# Changing a minibinder against ALG13, one mutant at a time

The target was the UDP-N-acetylglucosamine transferase subunit ALG13 from Lipomycetaceae: MPYKVLVTTGATYPFDALIELIFTQRVLKKLSALAVTDLRIQYGSTPTSRLAYENCVENCYTVLQSTGINVTGFGITENMASEIRSSWLVISHAGTGTILDTLRSPSPKPRLIVVPNPVLMHGHQAEVAAALEDMNCLLYSKSATEEGIVSALDKLDRQFTELPQQHSLADLVNYEAGVFR

The starting design was a 67-residue minibinder: MSEAKKAAKLLIKVIKKYMKKYKKISSKVKKFLDALLEQLEENIDSMSLDEVALYFFLFEREVEKNK

Folding the sequences together gives this model.
Amino acid sequence: MPYKVLVTTGATYPFDALIELIFTQRVLKKLSALAVTDLRIQYGSTPTSRLAYENCVENCYTVLQSTGINVTGFGITENMASEIRSSWLVISHAGTGTILDTLRSPSPKPRLIVVPNPVLMHGHQAEVAAALEDMNCLLYSKSATEEGIVSALDKLDRQFTELPQQHSLADLVNYEAGVFR
Amino acid sequence: MSEAKKAAKLLIKVIKKYMKKYKKISSKVKKFLDALLEQLEENIDSMSLDEVALYFFLFEREVEKNK
């Protein structure tokens, strides 16, 4: 099976900066050193994001040829679970839906790096991602920077913890009734 | 309304009750619980049950750490 990396910006908000960070010589060479063969990019739903993706691929033509990384892209898909399931690594925006889909993927599970979109918020999603990193479920790049992504890539050789099974609605109702009386 | 929205509203109520009862929670814990509340309120119309369950788990974990 090829070592596939899925980079996802989600479906709702653009995160062109993440795509631009992936398409740097330093990051692409790091992925090559990790034996990555396929780079699959979700660039999102806007024409501006599609053009940003296309420009990144064109501007990185030489390094993509020298590393041999095969690049493909898409805007949005109804088959996101399949894209995640077939990946060795997912590099994702901090959307809780994508995080859960990755962490609940059938074995063998992808590794997960979460990158915050600095345009959207001042750290609210960061608190969830940081908590999940504290549990050793994923790696959280504290900044959307080349250094942050490379640092996270250097930590992939580790044993990640499985996310515990979800609580039921009955557990939540019992908690409300029992703890705060 | 959806089952996920009902669950999210209940979780918001639980978190707010906890914060009202415990005046001595650390600023770090308060910041985390405030972040959960803001995420729940911002996404209440689009959240899945699985996402609500994750936030409930994280709330419980944070409460346990504060004991």
């Amino acid at each position: 099976m090829p070592y596939k990396v899925l980079v996802t910006t989600g479906a709702t908000y653009p995160f062109d900066a993440l795509i631009e960070l992936i398409f740097t010589q330093r990051v692409l060479k790091k992925l090559s050193a990790l034996a990555v063969t396929d780079l699959r990019i979700q660039y999102g739903s806007t024409p501006t994001s599609r053009l940003a993706y296309e420009n990144c691929v064109e501007n990185c033509y030489t390094v993509l040829q020298s590393t041999g990384i095969n690049v493909t892209g898409f805007g949005i898909t109804e088959n996101m679970a399949s894209e995640i399931r077939s990946s060795w690594l997912v590099i994702s925006h901090a959307g809780t839906g994508t995080i859960l889909d990755t962490l609940r993927s059938p074995s063998p599970k992808p590794r997960l790096i979460v990158v915050p979109n600095p345009v959207l918020m001042h750290g609210h999603q960061a608190e969830v991602a940081a908590a999940l990193e504290d549990m050793n479920c994923l790696l959280y790049s504290k900044s959307a920077t080349e250094e942050g992504i490379v640092s996270a890539l250097d930590k992939l050789d580790r044993q990640f913890t499985e996310l515990p099974q979800q609580h039921s609605l009955a557990d939540l109702v019992n908690y409300e009734a029992g703890v705060f009386r | 309304m959806s089952e996920a929205k009902k669950a999210a509203k209940l979780l918001i109520k639980v978190i707010k009750k906890y914060m009202k009862k415990y005046k001595k929670i650390s600023s770090k814990v308060k910041k985390f619980l405030d972040a959960l509340l803001e995420q729940l309120e911002e996404n209440i119309d689009s959240m899945s049950l699985d996402e609500v369950a994750l936030y409930f788990f994280l709330f419980e974990r944070e409460v346990e750490k504060n004991k």

The site on the target took in Thr96 to Arg104, a helical stretch from Gly123 to Met135, and a loop around His167 leading into the helix that carries Leu172, Tyr175 and Glu176. The binder met it with three helices. All structures and outcomes here are model predictions, and experiments might show something different.

## Tyrosine in place of Leu58

It seems that tyrosine in place of Leu58 was strongly unfavorable to predicted binding. This leucine, on the binder's third helix, only grazed the target's Val128, Ala131 and Met135. The mutant gave no reliable model of the complex, so any explanation is a guess, but a bulky ring with a hydroxyl may not fit this nonpolar spot.

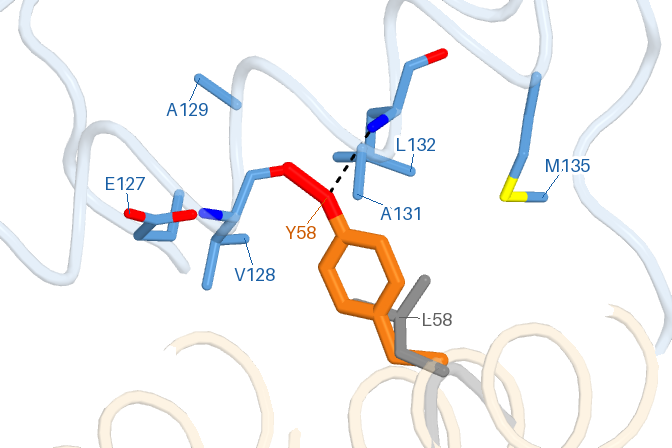
Tyrosine in place of Leu58 near the target's Val128, Ala131 and Met135, with the old side chain gray, the new one orange and target residues blue. In every panel, a dashed line is a polar contact in that particular model; the text counts only contacts that most of the models share.

## Methionine in place of Leu11

Methionine in place of Leu11 was neutral for predicted binding. Both side chains reached from the first helix to the target's Leu172, apparently offering it similar hydrophobic cover. The starting design remained the running best.

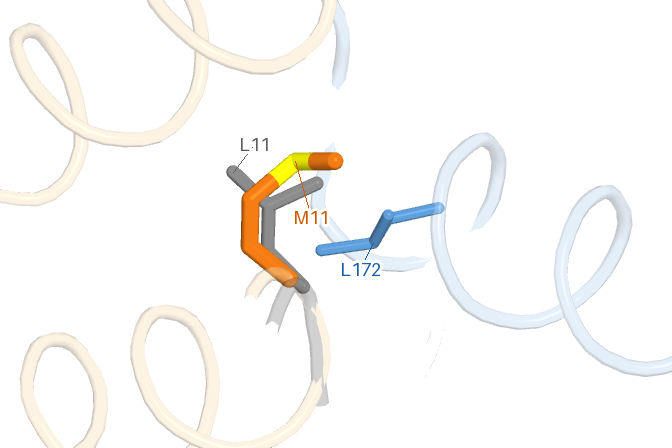
Methionine in place of Leu11, beside the target's Leu172.

## Aspartate in place of Phe56

Aspartate in place of Phe56 was, by prediction, a probable impairment. The ring had lain against the target's His167, Asp171, Leu172 and Tyr175, whereas aspartate reached only Leu169 and Leu172. The binder's Phe59 and Glu60 also lost Tyr175. A short, charged group was probably a poor substitute for a broad aromatic face.

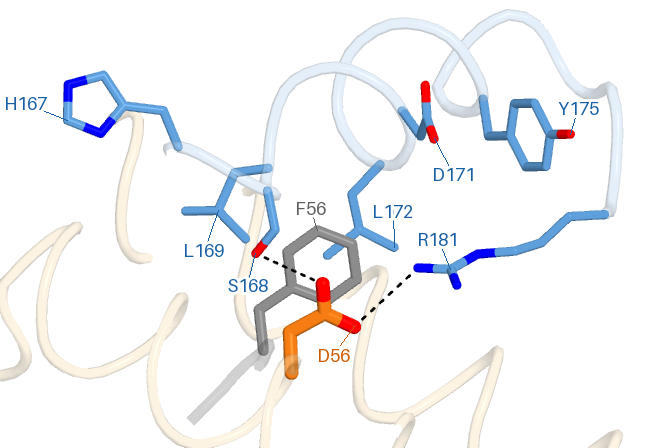
Aspartate in place of Phe56, with the target's His167, Asp171, Leu172 and Tyr175.

## Serine in place of Glu3, isoleucine in place of Phe56

Serine in place of Glu3 with isoleucine in place of Phe56 appeared strongly unfavorable to modelled binding. Near the binder's N terminus, serine gave up a faint contact with the target's Leu169. Isoleucine kept only Leu172, and the binder's Glu60 ended up near the like-charged Asp171 of the target. The changes cannot be separated, but both mutants at 56 suggest that the ring mattered.

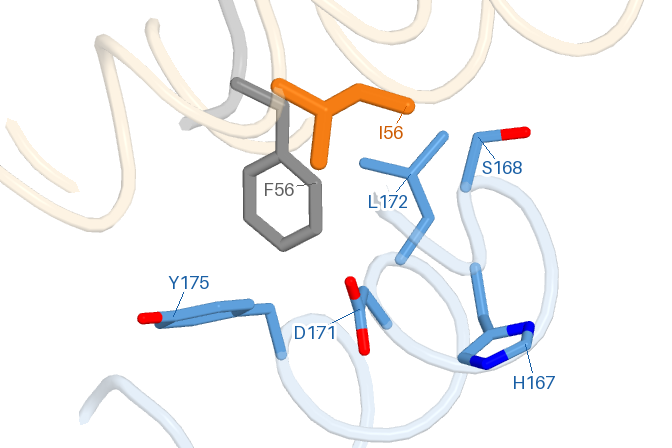
Isoleucine in place of Phe56, with the target's His167, Asp171, Leu172 and Tyr175.

## Isoleucine in place of Val14, asparagine in place of Lys31

Isoleucine in place of Val14 with asparagine in place of Lys31 was predicted to be neutral. On the first helix, isoleucine kept the target's Tyr175 and Glu176 and traded Phe180 for Leu172. On the second, asparagine lost the salt bridge to Glu127. Either that bridge was worth little or the changes offset each other.

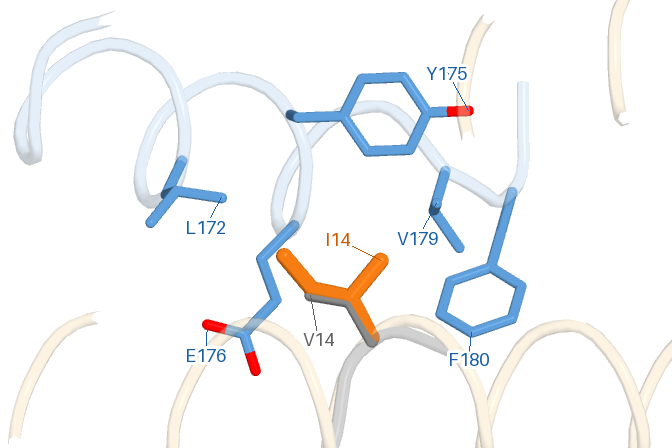
Isoleucine in place of Val14, with the target's Leu172, Tyr175, Glu176 and Phe180.

## Alanine in place of Glu38

Alanine in place of Glu38 came out of the modelling as a probable improvement. This second-helix glutamate had hydrogen-bonded to the target's His124, and alanine stayed in contact without that bond. The contacts don't explain the gain, though alanine favors helices and avoids the cost of stripping water from a charge. This mutant became the running best.

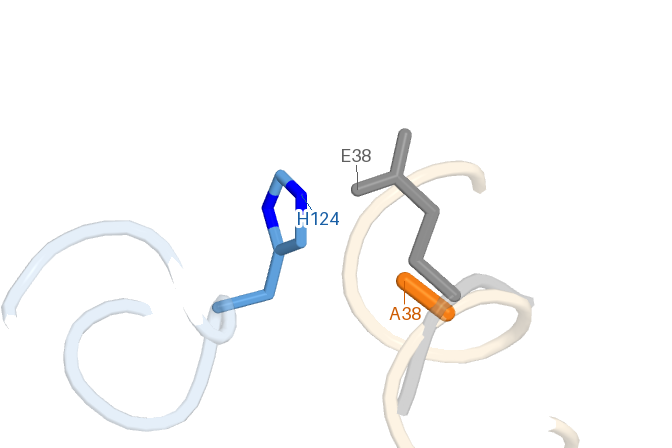
Alanine in place of Glu38, beside the target's His124.

## Glutamate in place of Ala53, tyrosine in place of Phe59

It seems that glutamate in place of Ala53 and tyrosine in place of Phe59, added to the running best, were inconsequential for predicted binding. Both sit on the third helix. Alanine had touched the target's Gln166, while glutamate reached His167 and Ser168 and hydrogen-bonded to the Leu169 backbone. Tyrosine added a hydrogen bond to the existing Tyr175 contact. The new bonds may merely have replaced bonds to water.

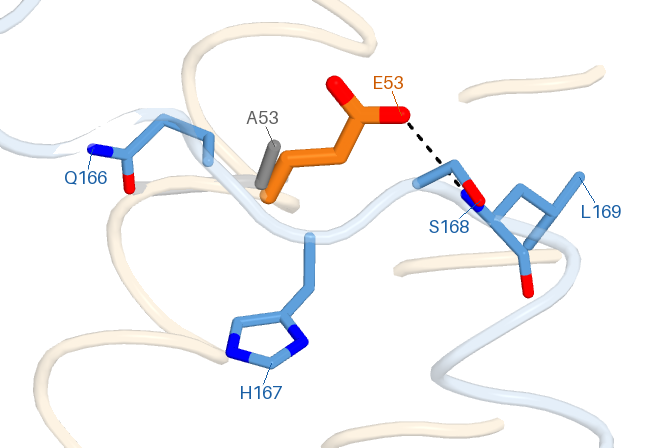
Glutamate in place of Ala53, along the target's Gln166 to Leu169.

## Leucine in place of Glu60

Leucine in place of Glu60 was neutral for computed binding. It kept this third-helix position against the target's His167 and Tyr175 but could not hydrogen-bond to the histidine. Nonpolar contact seemed to serve about as well.

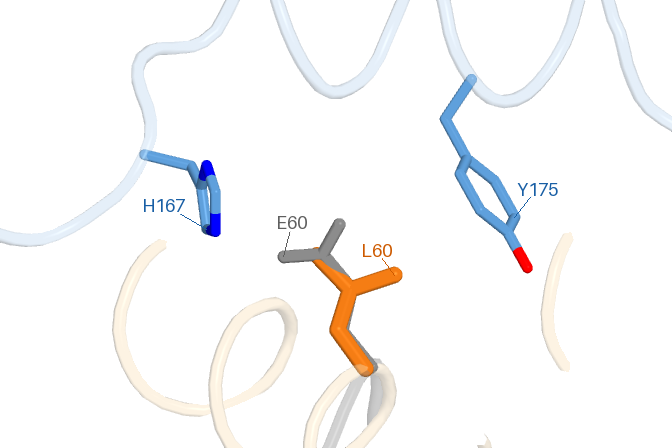
Leucine in place of Glu60, with the target's His167 and Tyr175.

## Arginine in place of Lys17, leucine in place of Glu60

Arginine in place of Lys17 plus leucine in place of Glu60 was predicted to be a probable wash. Arginine preserved the first helix's salt bridge to the target's Glu176 and its contact with Phe180, as suits another long, positive side chain. Leucine this time touched only Tyr175.

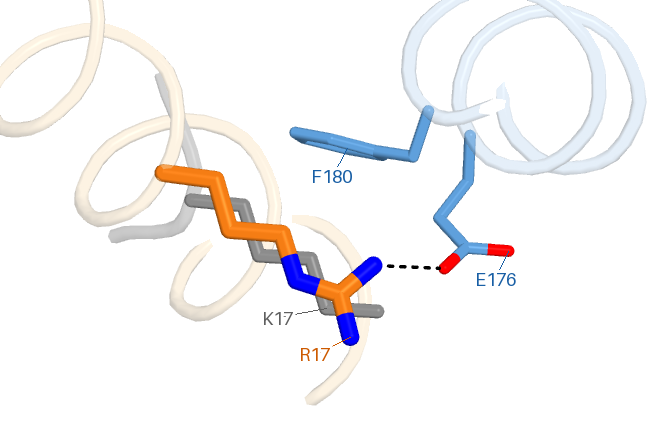
Arginine in place of Lys17, with the target's Glu176 and Phe180.

## Proline in place of Ala38, isoleucine in place of Leu58

Proline in place of Ala38 with isoleucine in place of Leu58 looked strongly unfavorable to predicted binding. Proline lost steady contact with the target's His124, while isoleucine settled against Leu132 and Met135. The binder's Phe32 lost Ala131, and its Glu51 lost a hydrogen bond to the Gly97 backbone. Proline disrupts helices and is the natural suspect, but isoleucine was never tested alone.

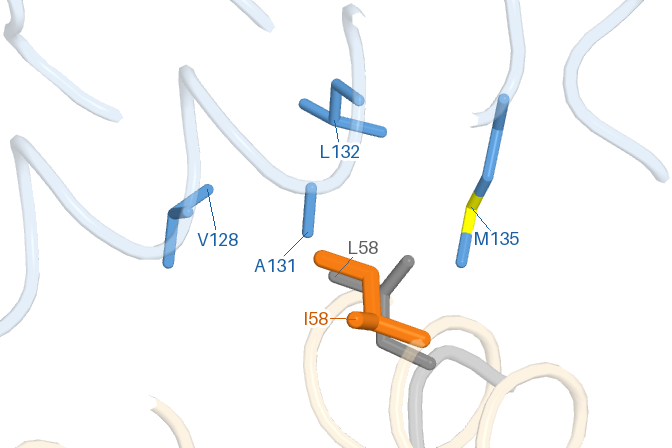
Isoleucine in place of Leu58, with the target's Val128, Ala131, Leu132 and Met135.

## Isoleucine in place of Leu10

Isoleucine in place of Leu10 was neutral in the binding prediction. From the first helix it still touched the target's Leu172 and Glu176, though no longer Val173, which suggests that contact was dispensable.

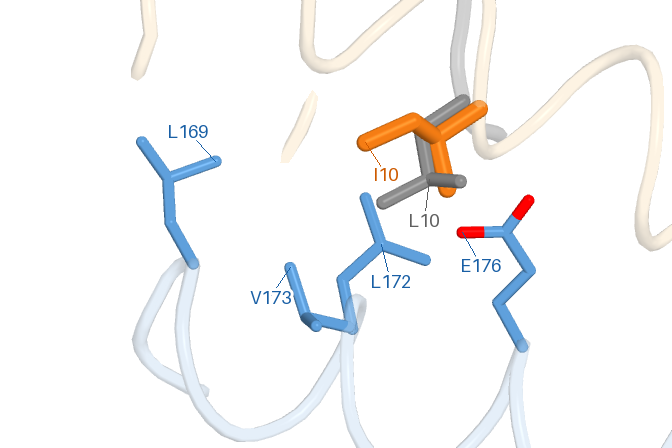
Isoleucine in place of Leu10, with the target's Leu172, Val173 and Glu176.

## Glutamate in place of Ala53

Glutamate in place of Ala53 on its own: a probable wash, by prediction. Contact again moved from the target's Gln166 to His167 and Ser168, now without the backbone hydrogen bond. The running best still carried only Ala38 as a change.

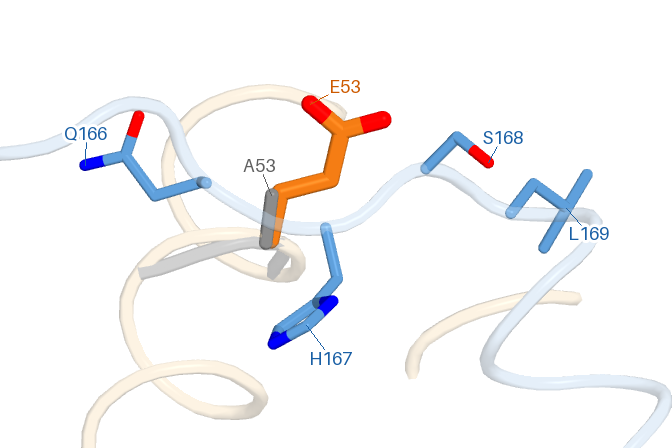
Glutamate in place of Ala53, beside the target's Gln166, His167 and Ser168.

## Leucine in place of Gln39, glutamate in place of Ala53

It seems that leucine in place of Gln39 and glutamate in place of Ala53, placed together in the running best, were favorable to predicted binding. Leucine, on the second helix, touched the target's His124 and Gln125 just as glutamine had. Glutamate met His167 and Ser168 and bonded to the Leu169 backbone.

Since glutamate alone had been neutral, the gain points to leucine, either by itself or in combination. A nonpolar side chain may be cheaper to bury here than an amide. Both changes were carried forward in the new running best.

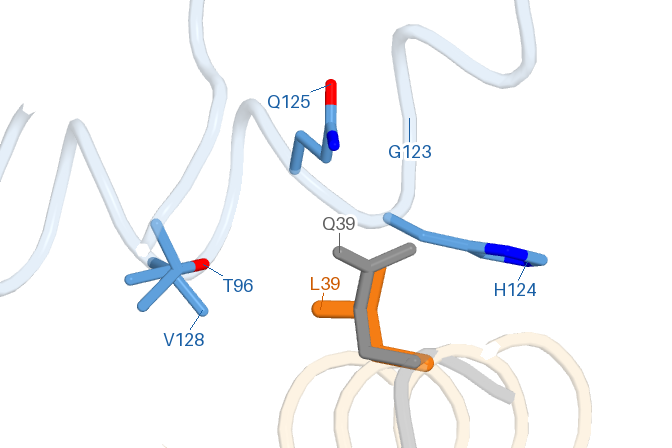
Leucine in place of Gln39, with the target's His124 and Gln125.

## Methionine in place of Phe57, tyrosine in place of Phe59

Methionine in place of Phe57 with tyrosine in place of Phe59 was neutral for modelled binding. On the third helix, methionine kept the target's Met135 and exchanged Pro164 for His167, so a flexible hydrophobic chain seemed able to stand in for this ring. Tyrosine again hydrogen-bonded to Tyr175 with no net gain.

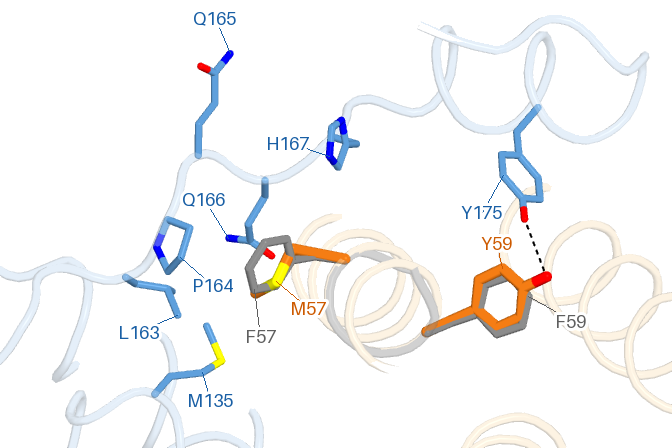
Methionine in place of Phe57 and tyrosine in place of Phe59, with the target's Met135, Pro164, His167 and Tyr175.

## Isoleucine in place of Leu10, arginine in place of Lys17

Isoleucine in place of Leu10 plus arginine in place of Lys17 was computed to be a probable wash. Isoleucine again let go of the target's Val173. Arginine rested against Phe180 like the lysine, and neither formed the Glu176 salt bridge in this background.

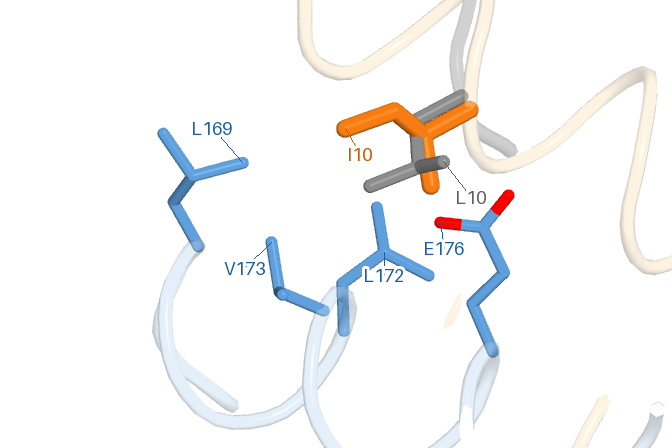
Isoleucine in place of Leu10, near the target's Leu169, Leu172, Val173 and Glu176.

## Threonine in place of Ala35, leucine in place of Glu51

Threonine in place of Ala35 with leucine in place of Glu51 appeared unfavorable to predicted binding. Threonine kept the second helix's contacts with the target's His124 and Glu127. Leucine, on the third helix, kept Thr96 and Leu100 but lost Gly97 and its backbone hydrogen bond. The binder's Leu39 and Tyr55 also lost Gln125 and Val128, respectively. The missing bond, crowding by the branched threonine, or both could be responsible.

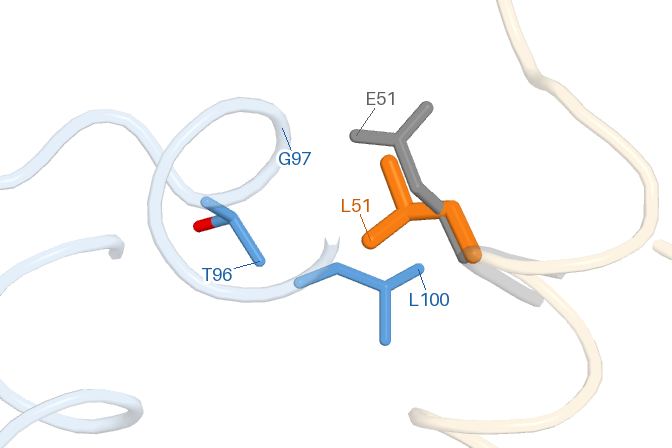
Leucine in place of Glu51, with the target's Thr96, Gly97 and Leu100.

## Arginine in place of Lys31

Arginine in place of Lys31 was neutral for predicted binding. It lay against the target's Glu127 and formed the same salt bridge, so either positive residue seemed adequate.

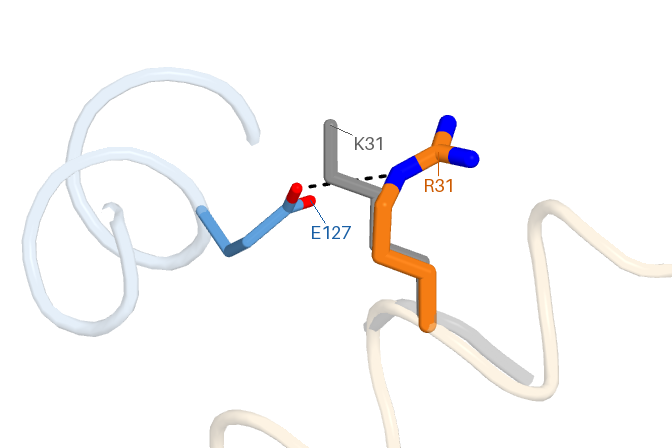
Arginine in place of Lys31, beside the target's Glu127.

## The overall best

The best design carried alanine in place of Glu38, leucine in place of Gln39 and glutamate in place of Ala53. It was predicted to bind far better than the start, with a confidently modelled interface.

Its sequence was: MSEAKKAAKLLIKVIKKYMKKYKKISSKVKKFLDALLALLEENIDSMSLDEVELYFFLFEREVEKNK

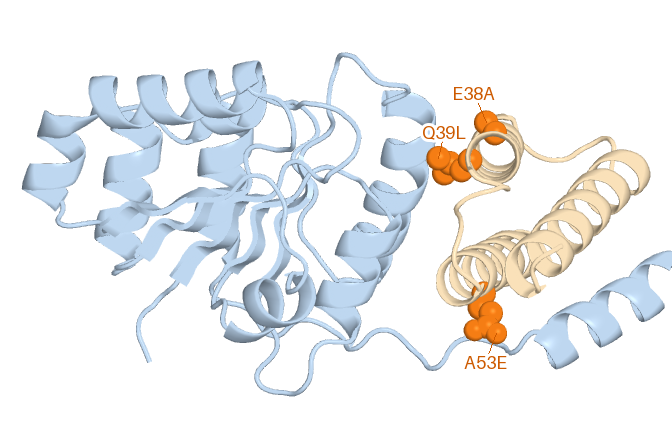
The final complex, with the target pale blue, the binder pale orange and the side chains that differ from the start as orange spheres.

## What this target wants from a binder

The predictions favor a largely hydrophobic third helix. Phe56 had the clearest support, spreading its ring from the target's His167 to Tyr175. Around it, the models favor keeping Leu58 against Val128, a hydrophobic residue at 57 against Met135 and an aromatic at 59 against Tyr175. Tyr55 bonded to the target's Thr96 and Arg61 paired with Asp134, though neither was varied.

Facing the target's His124, the predictions favor nonpolar residues: alanine at binder position 38, and leucine at 39, tested only alongside Glu53. On the first helix, aliphatic side chains at 10, 11 and 14 covered the surface around the target's Leu172 and tolerated conservative swaps. Lysine and arginine served equally at 17 and 31.

The predictions argue against tyrosine at 58 and against giving up the ring at 56. Less certainly, since these came in paired changes, they discourage proline at 38, isoleucine at 58, threonine at 35 and losing Glu51's bond to the target's Gly97. Extra hydrogen bonds, by themselves, brought no predicted gain.